# Side-chain substitutions in a minibinder for an OsmC family protein

The target is an OsmC family protein from Nitrospirota.

Target sequence: MTTSATETQKESMTISWTAGVQLAVEVRGHRLIVDQPKEEGGDDQGITPVEMFIASLGACIGYFAVRFCRRHKLPTEGLAVHTTWDDAEQPHRVGTIRARVDLPKGFPAAMKDRLQKVVEGCTIHNSLTHPPQIAVRLMEAG

Starting binder sequence: NLGDLADVYADQIRNMTAEEFEEWLAEFRADLAEEPEEEEERGASEEELEEYLEEIIELLEELFEILNQ

Predicted complex (target, then binder):
Amino acid sequence: MTTSATETQKESMTISWTAGVQLAVEVRGHRLIVDQPKEEGGDDQGITPVEMFIASLGACIGYFAVRFCRRHKLPTEGLAVHTTWDDAEQPHRVGTIRARVDLPKGFPAAMKDRLQKVVEGCTIHNSLTHPPQIAVRLMEAG
Amino acid sequence: NLGDLADVYADQIRNMTAEEFEEWLAEFRADLAEEPEEEEERGASEEELEEYLEEIIELLEELFEILNQ
């Protein structure tokens, strides 16, 4: 069984303008709104693109931590990921991201080092340290 | 350590027979052995996983013995 590269049926999403500076993200039947705060010219109806970027890393860390707990037959109640970030310049970008993971109550100390390695290997972390190729094409209205 | 594991696992294994515990432990080991490899640049991760598994398994075996004395 061989699938041609041109017939990949996965890994796509659509981001469409809706109102003001709002965009709707749609993927696999799920939808969310991206916006800006009012002081940045938006209507504050959703998180920003930068916040989505930070959230992707935080959620990825959380997902790997949840899977770790499930594989180890540990509870997951109380697990949370807290992120902060700072901008950098030249070019303007996210420069530093910090994540702290609240562990479920009673998480065994013997498992902390392994969990650390697991979350450091999460997909978004790896995609940031080994950045993907990016290609943008502008298509004329037809 | 054993005390940390007892806080989490004691209720799960306390009333098991030895056969039930061996099955539980085998499932535990299988689930952990299928933990995804994260990257090639983590070259020692299989060895580290094996050492980690053996340590955890030994502690769980010790806990079971204590709980069923």
């Amino acid at each position: 069984m061989t699938t041609s590269a041109t017939e990949t049926q996965k890994e796509s999403m659509t981001i469409s303008w809706t109102a003001g500076v709002q965009l709707a993200v749609e993927v696999r039947g799920h939808r969310l709104i991206v916006d800006q705060p009012k002081e940045e010219g938006g209507d504050d109806q959703g998180i920003t693109p930068v916040e989505m970027f930070i959230a992707s890393l935080g959620a990825c860390i959380g997902y790997f931590a949840v899977r770790f707990c499930r594989r180890h037959k540990l509870p997951t109640e109380g697990l949370a990921v807290h992120t902060t970030w700072d901008d950098a310049e030249q070019p303007h970008r996210v420069g530093t991201i910090r994540a702290r993971v609240d562990l479920p109550k009673g998480f065994p100390a013997a498992m902390k080092d392994r969990l650390q390695k697991v979350v450091e290997g999460c997909t978004i972390h790896n995609s940031l340290t080994h950045p993907p190729q990016i290609a943008v094409r502008l298509m004329e209205a037809g | 350590n054993l005390g940390d594991l007892a806080d989490v696992y004691a209720d799960q294994i306390r009333n098991m027979t030895a056969e039930e515990f061996e099955e539980w432990l085998a499932e535990f080991r299988a689930d952990l052995a299928e933990e995804p490899e994260e990257e090639e640049e983590r070259g020692a991760s299989e060895e580290e996983l094996e050492e980690y598994l053996e340590e955890i398994i030994e502690l769980l075996e010790e806990l079971f013995e204590i709980l069923n004395q």

All structures and outcomes here come from computational prediction and assessment of the interface, not from measurement.

## Y9→I

Carrying Y9→I, the binder is predicted to interact more weakly with the target than the starting design does. Y9, in binder helix 1, hydrogen-bonds to the backbone of target H72 and lies against K73, L74 and M111. Isoleucine has neither the hydroxyl nor the reach, which may explain why the variant cannot be placed reliably. Y9 stays.

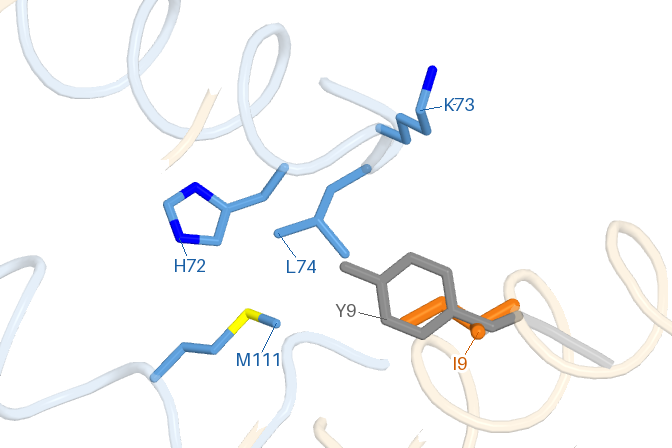
Y9→I overlaid on the earlier pose beside target H72, K73, L74 and M111, with the old side chain gray, the new one orange and target residues blue. Each close-up shows one of several predicted models, with close polar atoms joined by dashes; some don't hold up in repeat predictions, and the text doesn't count them.

## E35→D and E38→L

In a word, the prediction for E35→D with E38→L is worse. In binder helix 2, E35 forms salt bridges with target R71 and R114, while E38 touches F64. The variant has no dependable pose and is dropped. Shortening one acid and removing another plausibly suits this arginine-rich surface poorly, but their effects are not separated.

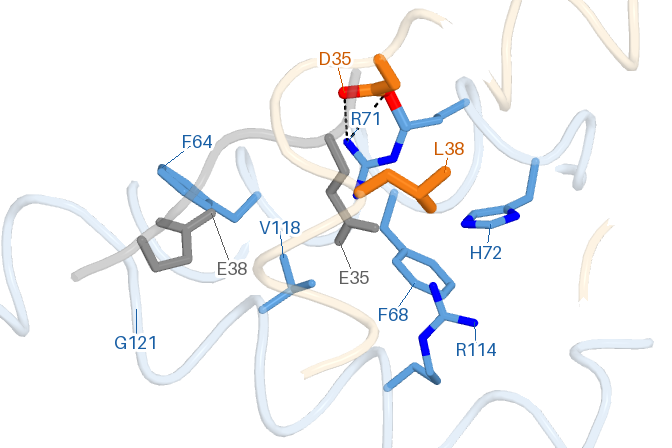
E35→D and E38→L, with target F64, F68, R71, H72 and R114 among the residues shown.

## E35→D and R42→Q

With E35→D and R42→Q, predicted affinity is maintained. D35 loses the glutamate's salt bridges, and binder position 42, also in helix 2, makes no lasting contact with either side chain. This tolerance hints that E38→L hurt the previous variant, though that substitution is never tested alone. The starting design remains the working design.

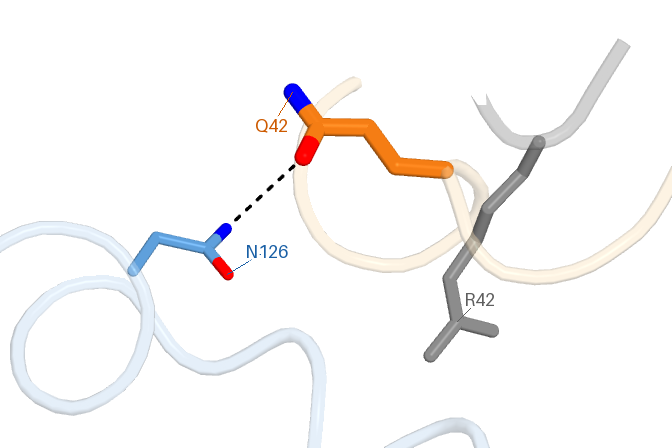
R42→Q near target N126, with the old binder overlaid on the new pose.

## P36→Q

With P36→Q, the modelled interaction is stronger than that of the working design. P36 only grazes target R67 and R71, and Q36 has no persistent contact. Elsewhere, binder E38 gains salt bridges to both arginines and L5 reaches target M111, while V8, L49 and I56 lose some packing. Proline cannot donate a backbone hydrogen bond, so replacing it may let helix 2 settle differently. Q36 is carried forward.

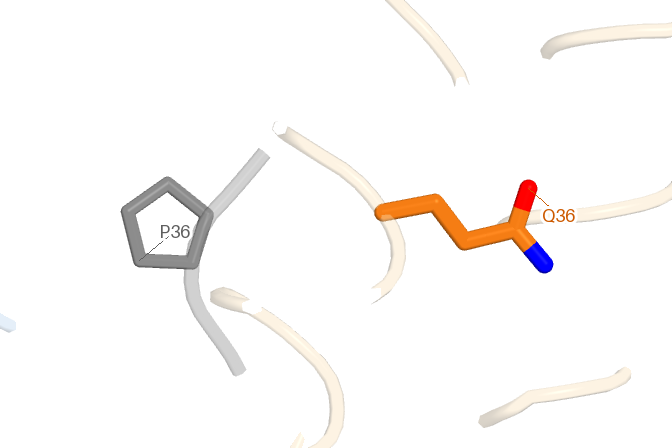
P36→Q, with the old binder overlaid on the new pose and no target residue near enough to draw.

## R42→Q

The one-word forecast for R42→Q alone is neutral. In the new working design, R42 rests against target F64 and hydrogen-bonds to T123 and the G121 backbone. Glutamine instead touches G121 and hydrogen-bonds to N126. One set of polar contacts seems to stand in for another, and R42 is retained.

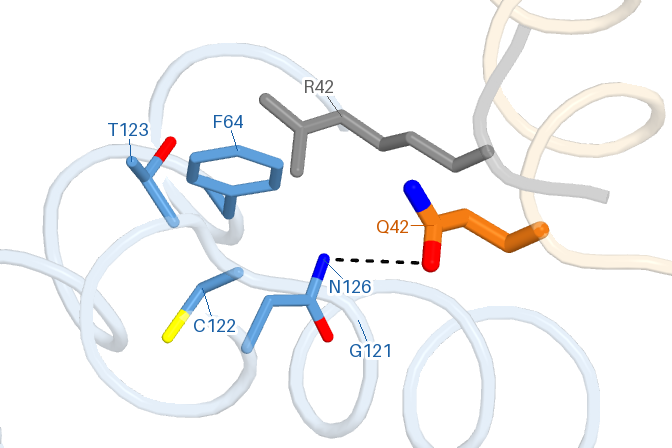
R42→Q beside target F64, G121, C122, T123 and N126.

## E35→K and R42→L

For E35→K with R42→L, computed affinity worsens greatly. E35, which now only packs against target R71, becomes a positive charge near that arginine. Leucine cannot make the side-chain hydrogen bonds of R42. Either change could account for the lack of a reliable pose, and neither is kept.

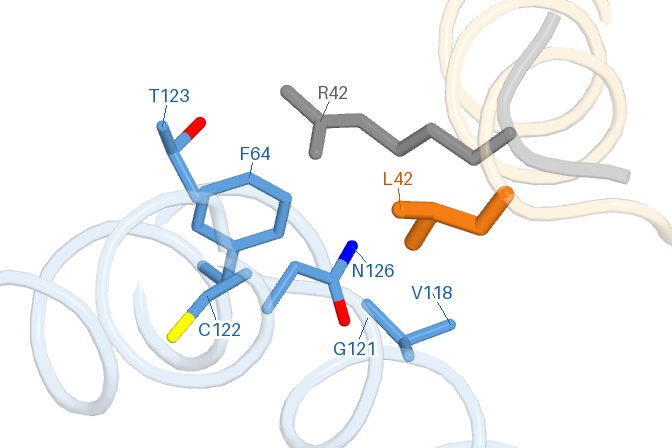
R42→L overlaid on the earlier pose, near target F64, V118, G121, C122, T123 and N126.

## L32→H

The binder bearing L32→H is expected to bind more weakly than the working design. L32, in helix 2, lies against target R71 and H72. A polar, rigid ring probably fits there less well than an aliphatic side chain, and the variant's placement is uncertain. It is set aside.

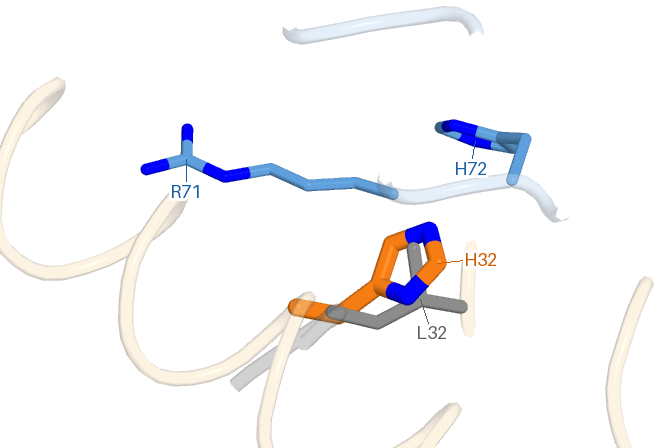
L32→H next to target R71 and H72.

## E35→I

The predicted verdict on E35→I is much worse. No trustworthy pose emerges, and E35 stays. Losing its packing against target R71 hardly explains so large an effect. A likely inference is that negative charge matters near the target's arginines even without a steady salt bridge, which also fits the lysine variant.

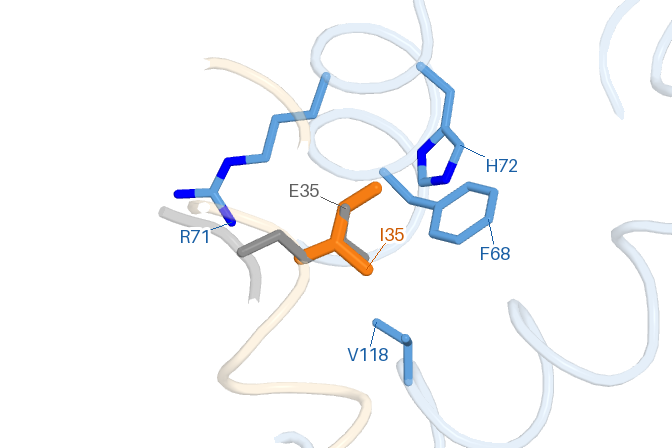
E35→I overlaid on the earlier pose, beside target F68, R71, H72 and V118.

## F28→L and L32→I

After F28→L and L32→I, predicted affinity improves. Both helix 2 positions touch less of the target: L28 keeps K73 but loses H72, and I32 keeps H72 but loses R71. Meanwhile, binder E35 gains packing against target F68 and a hydrogen bond to H72. The reshaped hydrophobic pair may let E35 seat better, though neither substitution can be credited alone. Both enter the working design.

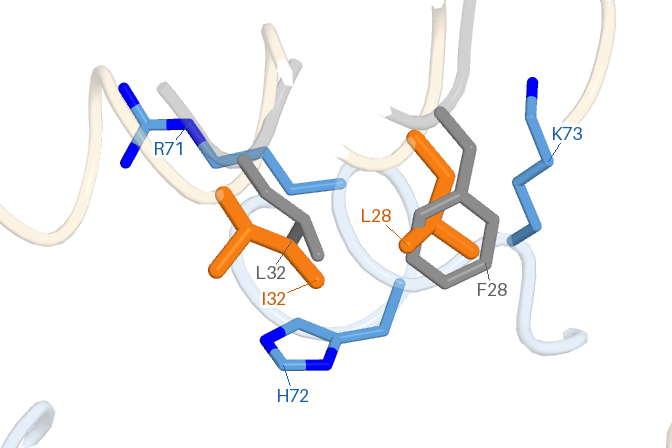
F28→L and L32→I beside target R71, H72 and K73.

## Q12→A

With Q12→A, the computed interaction is weaker than the working design's. Q12, in helix 1, hydrogen-bonds to the backbone of target K73, which alanine's methyl group cannot do. Binder Y9 also loses contact with target M111. The glutamine appears to help hold helix 1 against this target loop, and it is retained.

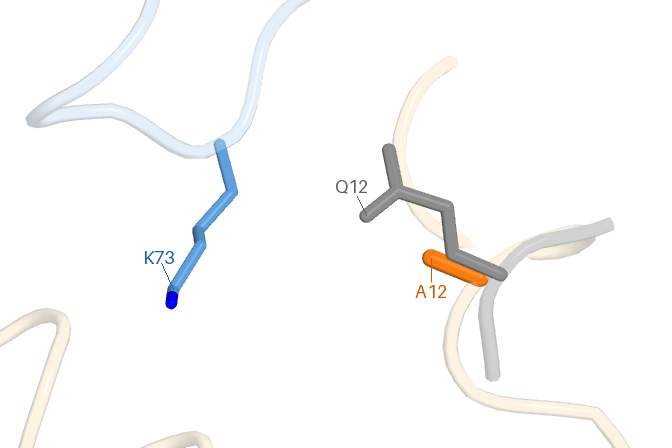
Q12→A next to target K73.

## E39→M

Summed up briefly, E39→M is predicted to be far better. E39, in helix 2, forms a salt bridge with target R114, whereas methionine packs against R114 and V118. Binder E35 now takes up the salt bridge, Q36 hydrogen-bonds to R114, and L28 reaches H72. The flexible nonpolar side chain seems to cover a hydrophobic patch while its neighbours satisfy the arginine's charged end. M39 is carried forward.

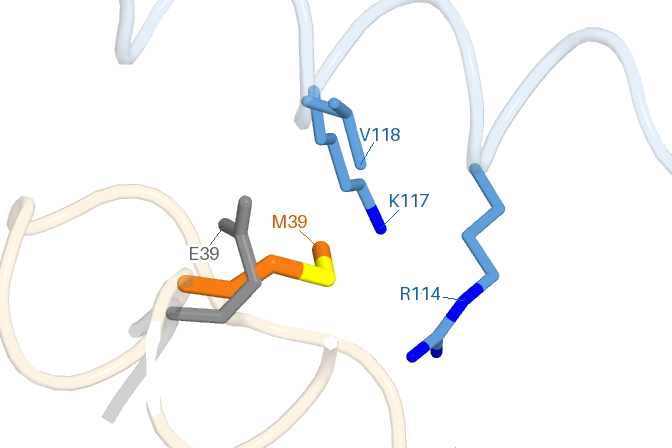
E39→M beside target R114, K117 and V118.

## E65→A

For E65→A, expected affinity worsens. Neither side chain at this helix 3 position holds a contact with the target. Elsewhere, the binder loses contacts from V8 to G106, L28 to H72 and Q36 to R114. The effect appears indirect, and the contacts do not reveal its cause. E65 stays.

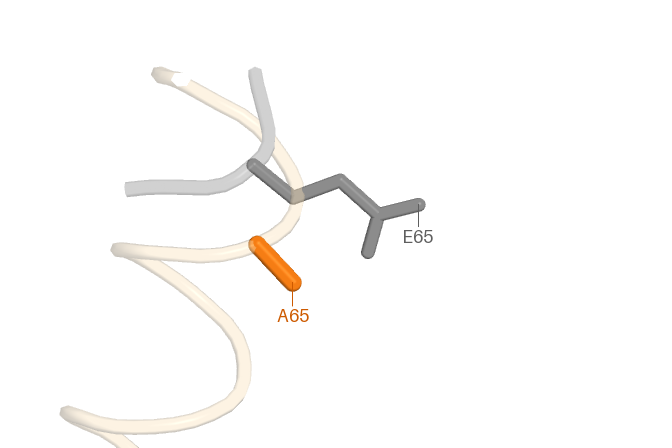
E65→A, with no target residue close enough to show.

## R42→Q alongside M39

Carrying R42→Q, the binder forms a modelled interaction that matches the working design's. Glutamine gives up target F64 and T123 but still touches G121 and hydrogen-bonds to N126. Binder M39 gains target K117, while V8, Y9 and L28 lose some packing. Either long polar residue again seems adequate, and R42 remains.

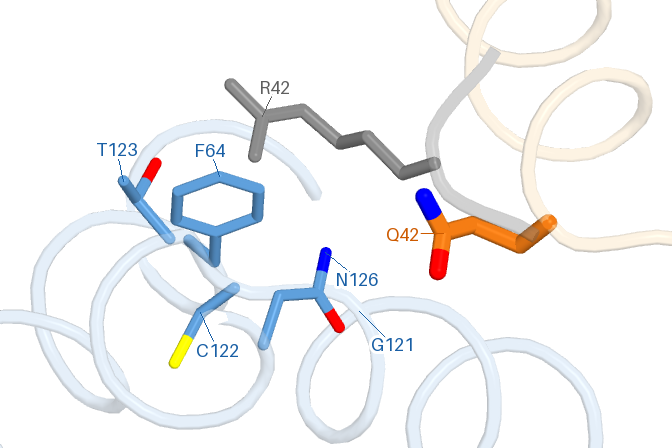
R42→Q among target F64, G121, C122, T123 and N126.

## E35→D and R42→Q alongside M39

This time, the forecast for E35→D with R42→Q is far worse. E35 now packs against target F68, R71 and V118, hydrogen-bonds to H72 and pairs with R114. The shorter aspartate reaches only R71, through packing and a salt bridge. Q42 contacts G121 and N126, and since it is neutral alone in this background, D35 is the likely cause. The same pair is tolerated in the starting design, so glutamate's length apparently matters once these contacts develop. The variant is dropped.

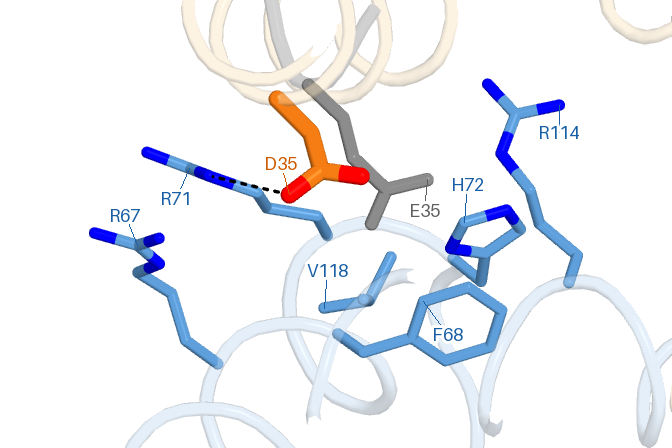
E35→D with target R67, F68, R71, H72, R114 and V118.

## Q36→N and I56→V

With Q36→N and I56→V, computed affinity improves. N36 preserves the hydrogen bond to target R114, while V56, in helix 3, only brushes M111, against which isoleucine packs. Binder E34 gains packing against target R71, and R42 loses F64 and its hydrogen bonds to G121 and T123. These contacts do not clearly explain the gain or assign it to either substitution. Both are kept.

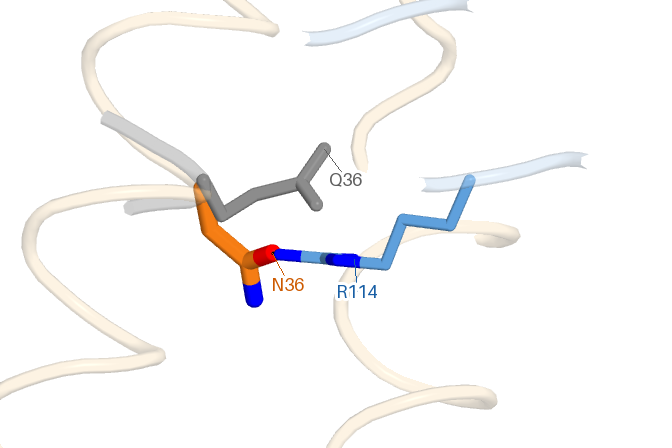
Q36→N next to target R114.

## L53→M and I66→R

The binder with L53→M and I66→R is predicted to bind about as well as the working design. Neither helix 3 position engages the target steadily, before or after. Binder V8, Y9 and L28 lose some packing without an evident net cost. The pair is not adopted.

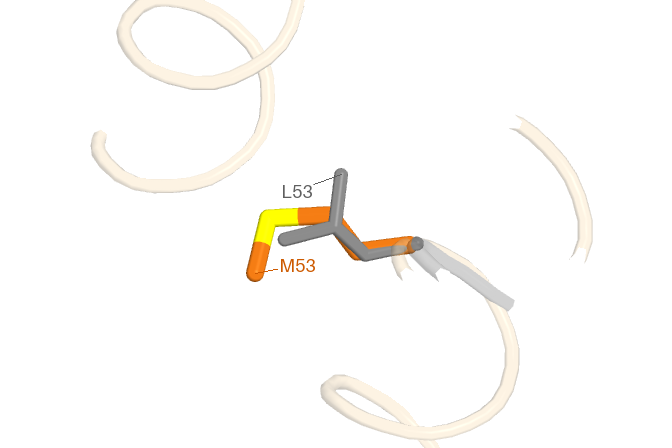
L53→M, with no target residue within drawing range.

## What this target wants from a binder

The best design overall carries F28→L, L32→I, P36→N, E39→M and I56→V. Its interface is modelled with confidence, and its predicted binding is far better than that of the starting design.

Final binder sequence: NLGDLADVYADQIRNMTAEEFEEWLAELRADIAEENEEMEERGASEEELEEYLEEVIELLEELFEILNQ

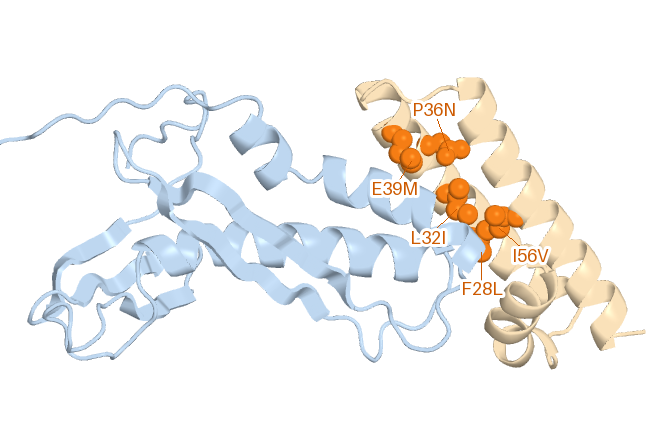
The final complex, with the target pale blue, the binder pale orange and side chains that differ from the start as orange spheres.

The predictions favor a helix 2 that meets the target's arginines with both acidic and nonpolar side chains. Binder E35 is central, long enough to reach F68, H72 and R114, while E34 and E38 pair with R71, and E38 also with R67. Methionine at 39 covers R114 and V118, and a small amide at 36 hydrogen-bonds to R114. Aliphatic residues at 28 and 32 suit target H72 and K73, and position 42 accepts arginine or glutamine.

In helix 1, the predictions favor Y9 and Q12, which hydrogen-bond to the target backbone at H72 and K73. Binder L5 and V8 rest against target P108, W24 and E27 engage K73, and Y52 hydrogen-bonds to H72, although none of these is varied.

The models argue against proline at 36, histidine at 32, glutamate at 39, and shorter nonpolar residues at 9 or 12. They also disfavor removing the charge at 35, or shortening that side chain once its contacts have formed. Even positions without target contacts deserve care, as the predicted cost of E65→A shows.